The target is Transcription regulator PadR N-terminal domain-containing protein.

Target sequence: MKGTHLGEFEELVLLTIASLVNNAYSVAICDELSKHAERTVKLGVVHAVLNRLEEKGLAKSELGEATATRGGKRKRFYVPTGAGKASLVRAKEIRDQLWQKIPNLTLKQI

Starting nanobody, numbered sequentially: DVQLQASGGGSVQAGGSLRLSCVASQNLSIFYFLGWYRQVPGSQRERVALIVGYNPQYAGSVEGRFTISRDNAKNSIYLQMNNLKPEDSAVYYCRAANDGDYWGQGTQVTVSS

In silico complex, binder last:
């Protein structure tokens, strides 16, 4: 996907942020993506995508408070911005429009 | 633009309680992060409480004694401060953040021993 649209993996990361509702930090995002993608997603890749999403204004983050559960380390929490949510809705609308045009027989195996 | 009006500060003896209020000029749902910070003259402003959406978190120095909350119907953020100590004396500032970053004007809390 090129231009003003989300890349495929960027969209998956942003959806995962939205699905983790107020508890989206890099390790949690990575774990949730790995579970749903049925594959190992590397933490370094997730960090790179999170940085890009923030640079594009599609996500925003805030460093949380230290907790004993992580040896006093702080989690960086991510949320989708208004622009991020709009991008997700638009991406879904485009896909829904194209899915509607696929003859039912073509997708029987799915 | 967003404006935040902080209130509820005052003087109290150690062990006492205060409730700070912060009224936003816009609906709280437009903010991703809400917080309370405090500053003693000559020091950097420090965060004491943060809400990520509806998930509150606290600095270790105030955990168990302070409670941050939000009331969307009143466009208000609160900080309930219990068992106050002299080291809690500071100017307290509320913060609301979305794509922008907005601060209240501050309210003084003074705790005497």
């Amino acid at each position: 996907m090129k231009g003003t649209h989300l890349g495929e993996f960027e969209e998956l990361v942003l959806l995962t942020i939205a699905s983790l509702v107020n508890n989206a930090y890099s390790v949690a995002i990575c774990d949730e993506l790995s579970k749903h993608a049925e594959r190992t997603v590397k933490l370094g890749v997730v960090h790179a995508v999170l940085n890009r999403l923030e640079e594009k204004g599609l996500a925003k983050s805030e460093l949380g408070e230290a907790t004993a559960t992580r040896g006093g380390k702080r989690k960086r929490f991510y949320v989708p911005t208004g622009a991020g949510k709009a991008s997700l809705v638009r991406a879904k609308e485009i896909r829904d429009q194209l899915w509607q045009k696929i003859p039912n027989l073509t997708l029987k195996q799915i | 633009d967003v404006q935040l009006q902080a209130s509820g500060g005052g003087s109290v003896q150690a062990g006492g309680s205060l409730r700070l209020s912060c009224v936003a000029s816009q609906n709280l749902s437009i903010f991703y992060f809400l917080g309370w910070y405090r500053q003693v003259p000559g020091s950097q402003r420090e965060r004491v409480a943060l809400i990520v959406g509806y998930n509150p978190q606290y600095a270790g120095s105030v955990e168990g004694r302070f409670t941050i909350s939000r009331d969307n119907a009143k466009n208000s953020i609160y900080l309930q401060m219990n068992n106050l100590k002299p080291e809690d004396s500071a100017v307290y500032y509320c913060r609301a953040a979305n794509d922008g970053d907005y601060w209240g004007q501050g309210t003084q809390v003074t705790v005497s021993s």

Nothing here is measured in a lab: every structure and outcome is a computer model's prediction.

## Candidate 1

What does Y32F+L50F, in CDR1 and CDR2, do to the starting nanobody?

Prediction: Predicted affinity is lower, so the start remains the current lead. Without its hydroxyl, residue 32 still meets target V79, but the larger F50 shifts from target E62 to G64 and E65. Binder F33 loses target K60 and S61, suggesting a disturbed fit along that strand.

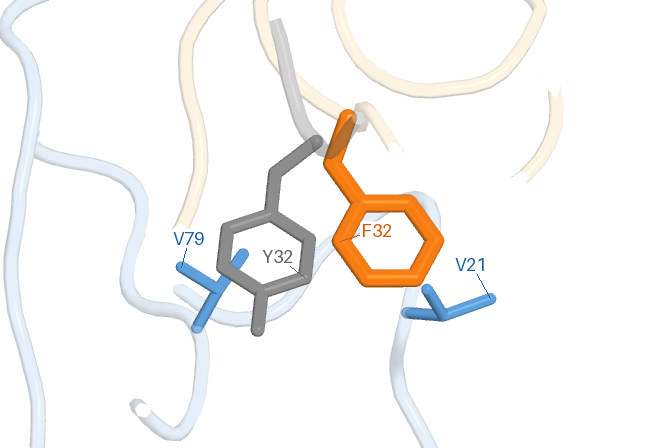
Y32F is shown with the old side chain gray, the new one orange, and target V21 and V79 blue. These views use one predicted model apiece and draw its polar contacts as dashes; a bond that most other predictions lack is treated as absent in the text.

## Candidate 2

How does V52P+Y54L in CDR2 fare?

Prediction: Modelled affinity is far lower, and no reliable pose emerges. Binder V52 rests against target N22 and F77 in the current lead, while Y54 only grazes N22. Proline may distort the backbone here, though its effect is not isolated.

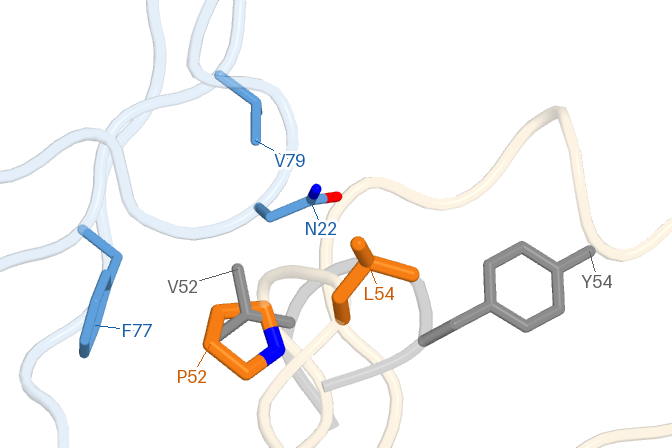
V52P+Y54L appears with target N22, F77 and V79.

## Candidate 3

What if CDR2 carries G53Q+Q57I?

Prediction: Expected affinity is much lower, with the binder's placement uncertain. Binder G53 hardly reaches target N22, but Q57 hydrogen-bonds to the backbone of target E65, which an isoleucine side chain cannot do.

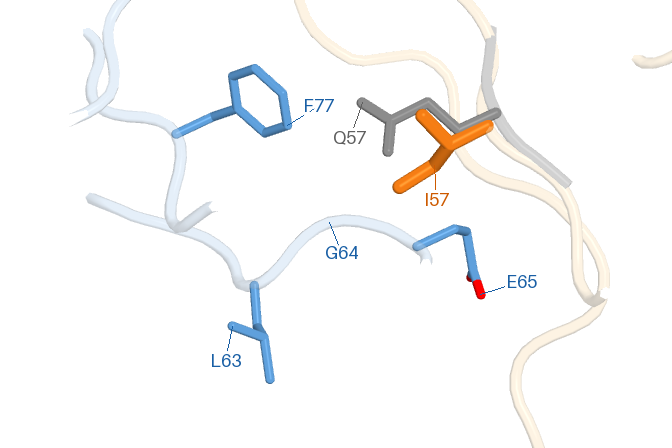
Q57I is drawn with target L63, G64, E65 and F77.

## Candidate 4

What follows from Y32H+Y58A, in CDR1 and CDR2?

Prediction: Predicted affinity is higher, and both mutations enter the current lead. The smaller H32 ring keeps the contact with target V79, and A58, like the tyrosine, only brushes target E65. Target K60 loses its contact with binder F33 but gains a hydrogen bond from the backbone of binder D99. Neither mutation can be credited alone.

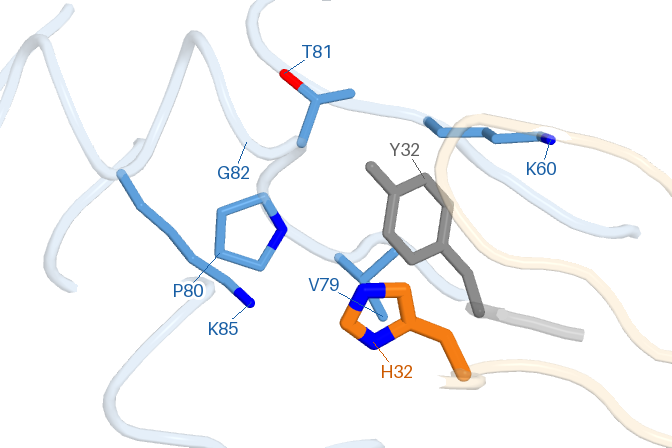
Y32H is shown among target K60, V79, T81 and K85.

## Candidate 5

What happens when G53Y+G100F replaces glycines in CDR2 and CDR3?

Prediction: The pair gives higher computed affinity and is carried forward. Y53 lies against target V21, N22 and V79, plausibly covering a partly nonpolar patch that glycine leaves open. F100 loses the backbone hydrogen bond that G100 makes to target K60, but binder D101 gains a salt bridge to that lysine.

Binder N55 also meets target N22. Possible costs are that binder R95 nears the like-charged K60 and binder R47 loses its hydrogen bond to the backbone of target G64.

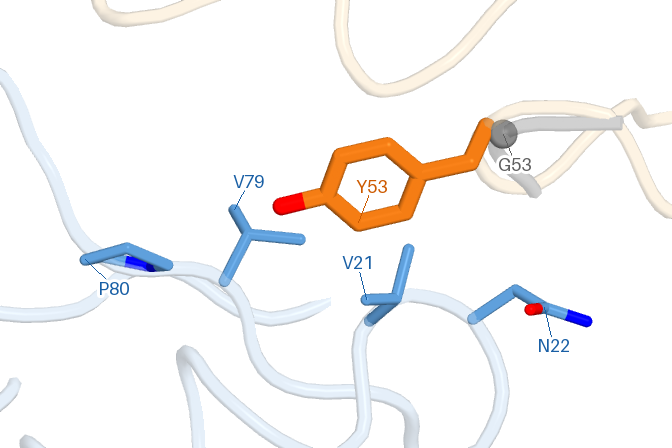
G53Y appears beside target V21, N22, V79 and P80.

## Candidate 6

How does F33I+Y53F, in CDR1 and CDR2, compare with the current lead?

Prediction: It has far lower predicted affinity and no dependable pose. Isoleucine removes the flat ring lying on target S61, E62 and V79, while F53 drops the hydroxyl from the ring beside target V21 and N22. Either loss could matter.

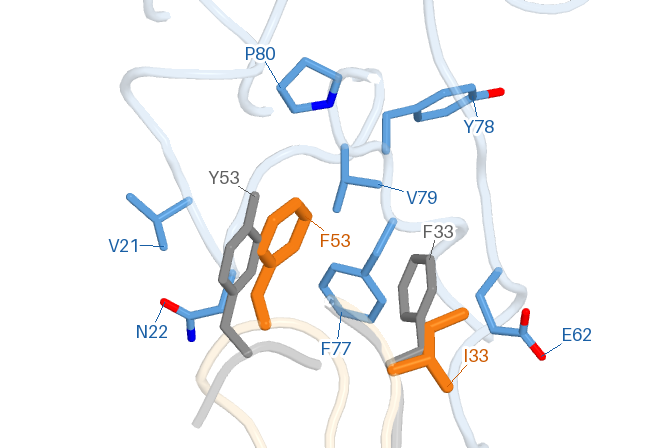
F33I+Y53F is drawn with target V21, N22, E62 and V79.

## Candidate 7

What is the effect of A59V+N98D, in CDR2 and CDR3?

Prediction: Affinity is predicted to be much lower. D98 keeps the backbone hydrogen bond to target K60. V59 presses on target E65, which alanine only skims, while binder Q57 loses both its packing and its hydrogen bond there. That exchange may explain the drop.

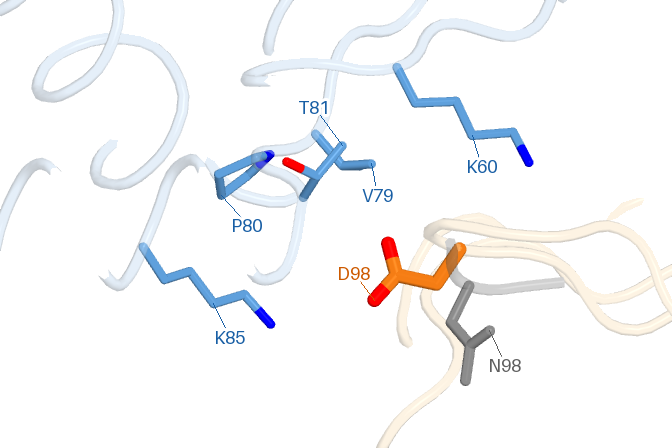
N98D is shown near target K60, T81 and K85.

## Candidate 8

What does H32W+D99L do in CDR1 and CDR3?

Prediction: Computed affinity is far lower, and the pose is unresolved. In the current lead, H32 touches target V79 and hydrogen-bonds to K85, while D99 touches target T81 and bonds to the G82 backbone. Leucine's side chain cannot hydrogen-bond, and tryptophan may be too bulky.

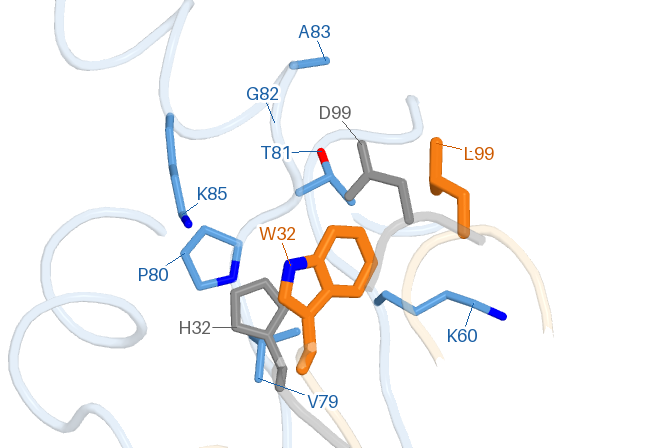
H32W+D99L appears with target V79, T81, G82 and K85.

## Candidate 9

How about A58T+D99R, in CDR2 and CDR3?

Prediction: Much lower affinity is expected. Residue 58 stays marginal to target E65. R99 gives up aspartate's hydrogen bond to target G82 and only skims G57, K60 and T81, although binder F33 regains K60. A long, positive side chain probably suits this spot near a lysine poorly.

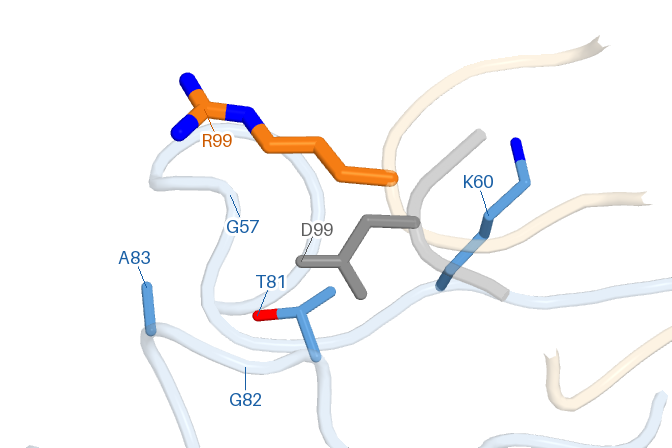
D99R is drawn with target G57, K60, T81 and G82.

## Candidate 10

What comes of shortening two CDR2 side chains with V52G+Q57S?

Prediction: Modelled affinity is far lower, without a trustworthy pose. Glycine removes the side chain that meets target N22 and F77, and serine may be too short to reach the backbone of target E65.

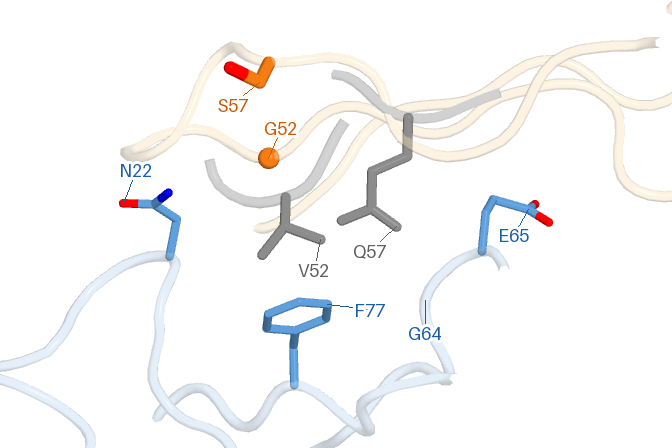
V52G+Q57S is shown with target N22, G64, E65 and F77.

## Candidate 11

Does V52L+N55D in CDR2 make a difference?

Prediction: Yes, predicted affinity is much lower. L52 still meets target N22 and F77, and D55 still meets N22, so the contacts do not explain the result.

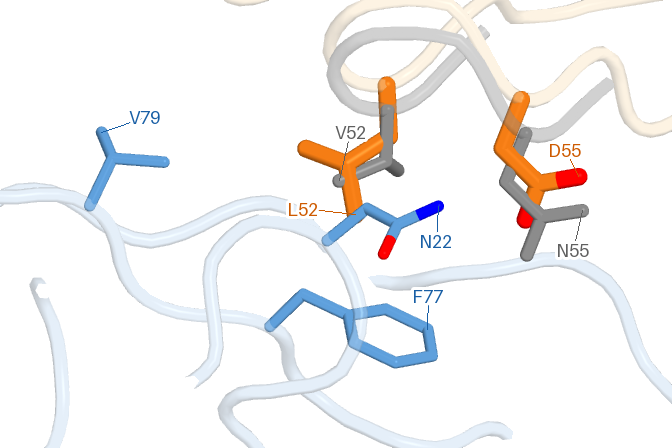
V52L+N55D appears beside target N22, F77 and V79.

## Candidate 12

Where does L50F+D99S, in CDR2 and CDR3, leave the design?

Prediction: Its computed affinity is far lower and its placement unclear. Phenylalanine may crowd the spot where L50 meets target E62, and serine may not reproduce aspartate's hold on target T81 and G82. Both candidates containing L50F fare worse, but neither tests it alone.

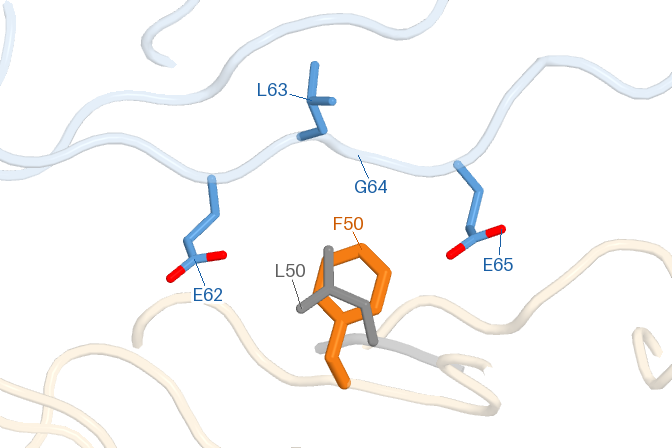
L50F is drawn with target E62, L63, G64 and E65.

## Candidate 13

What results from F33L+D101Y, in CDR1 and CDR3?

Prediction: Expected affinity is far lower, and no convincing complex emerges. The binder gives up both the aromatic ring on target S61, E62 and V79 and the negative charge that pairs with target K60.

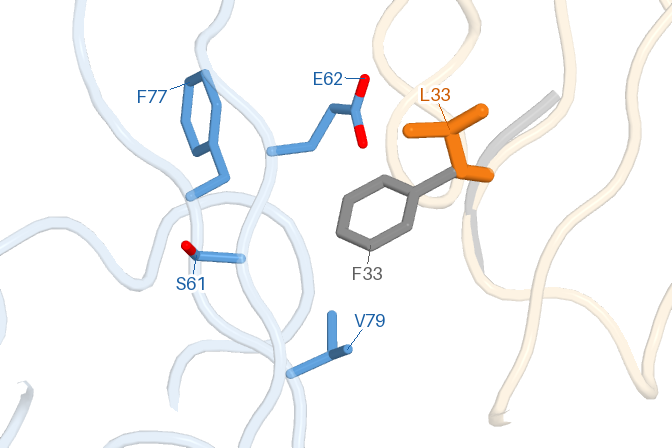
F33L is shown with target S61, E62, F77 and V79.

## Candidate 14

How does the binder respond to H32D+Q57N, in CDR1 and CDR2?

Prediction: Affinity is modelled as much lower, with the pose in doubt. Aspartate could in principle pair with target K85, but it lacks a ring to cover V79. Asparagine keeps glutamine's amide on a shorter arm, perhaps out of reach of target E65.

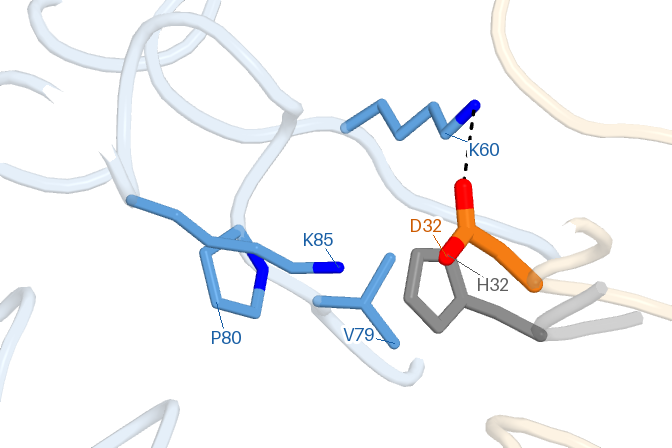
H32D appears among target K60, V79, P80 and K85.

## Candidate 15

What changes with Y53G+Q57F in CDR2?

Prediction: This candidate has far lower predicted affinity. Returning to G53 loses the packing on target V21, N22 and V79. F57 touches target E65, T67 and F77 but lacks glutamine's hydrogen bond, and binder H32 loses its bond to target K85. The new ring's contacts apparently cannot compensate.

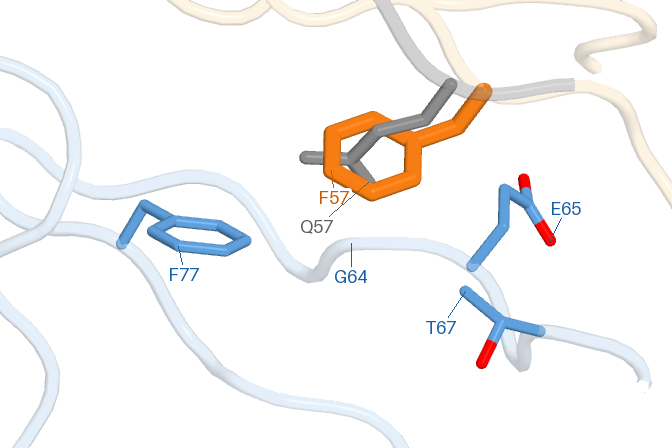
Q57F is drawn with target G64, E65, T67 and F77.

## Candidate 16

What if Q57G+R95G puts glycines into CDR2 and CDR3?

Prediction: Computed affinity is much lower, and the binder cannot be placed reliably. Removing R95 may ease repulsion from target K60, but it sacrifices the salt bridge to target E62. The side chain that bonds to target E65 goes too.

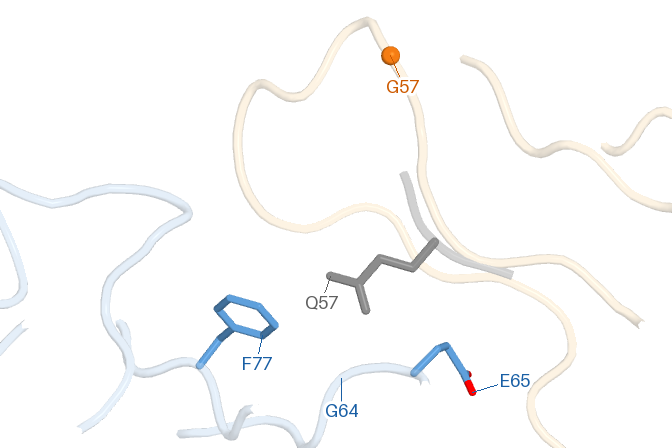
Q57G is shown beside target G64, E65 and F77.

## Candidate 17

How does V52G+Y53A, at neighboring CDR2 positions, turn out?

Prediction: Far lower affinity is predicted, with no settled pose. The original side chains together cover target V21, N22, F77 and V79, a surface that glycine and alanine are probably too small to span.

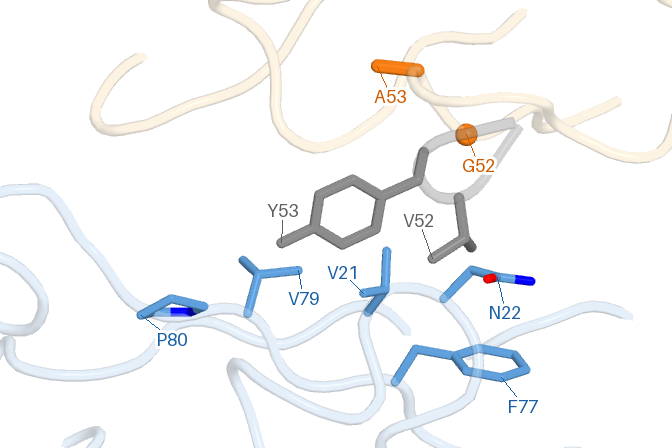
V52G+Y53A appears with target V21, N22, F77 and V79.

## Candidate 18

What does Q57S+A58Y do in CDR2?

Prediction: Modelled affinity is much lower, and the binding geometry is uncertain. Serine may miss the backbone of target E65, while the restored tyrosine adds bulk at a position that scarcely touches the target.

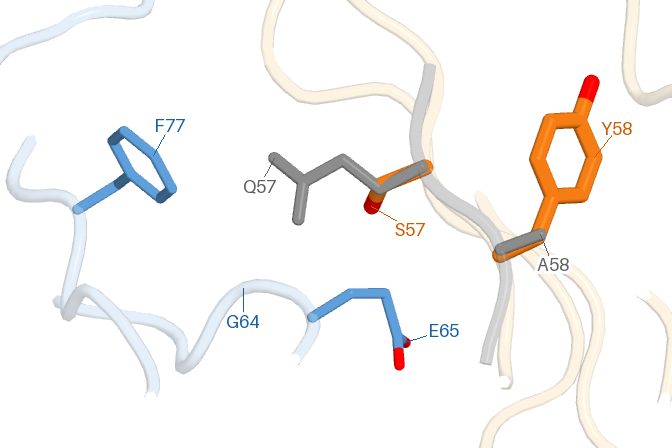
Q57S+A58Y is drawn with target G64, E65 and F77.

## Which design comes out best?

Candidate 5 does, carrying Y32H+G53Y+Y58A+G100F. Its predicted affinity is far higher than the start's, and its interface is modelled with moderate confidence.

Final sequence: DVQLQASGGGSVQAGGSLRLSCVASQNLSIFHFLGWYRQVPGSQRERVALIVYYNPQAAGSVEGRFTISRDNAKNSIYLQMNNLKPEDSAVYYCRAANDFDYWGQGTQVTVSS

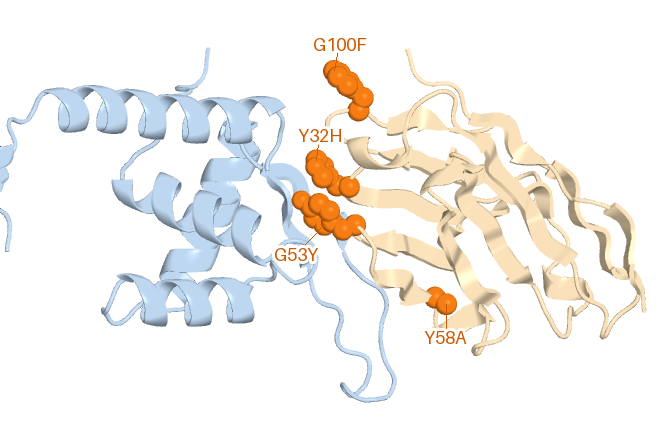
The final complex has the target pale blue, the binder pale orange, and side chains that differ from the start as orange spheres.

## What does this target want from a binder?

The predictions favor rings around target V79: binder H32, which also hydrogen-bonds to target K85, along with F33 and Y53. Beside them, they favor modest aliphatic side chains, with binder V52 against target N22 and F77 and binder L50 against target E62.

Polar contacts complete the modelled interface. Binder R47 and R95 offer positive charge to target E62, and R47 also to E65, while binder D101 offers negative charge to target K60. The long amide of binder Q57 and the short carboxylate of binder D99 reach the target backbone at E65 and G82, respectively.

The predictions argue against making binder position 33 aliphatic, resizing V52, enlarging L50, shrinking Y53, or replacing Q57 or D99. Because every mutation comes paired with another, these preferences for single positions remain inferences.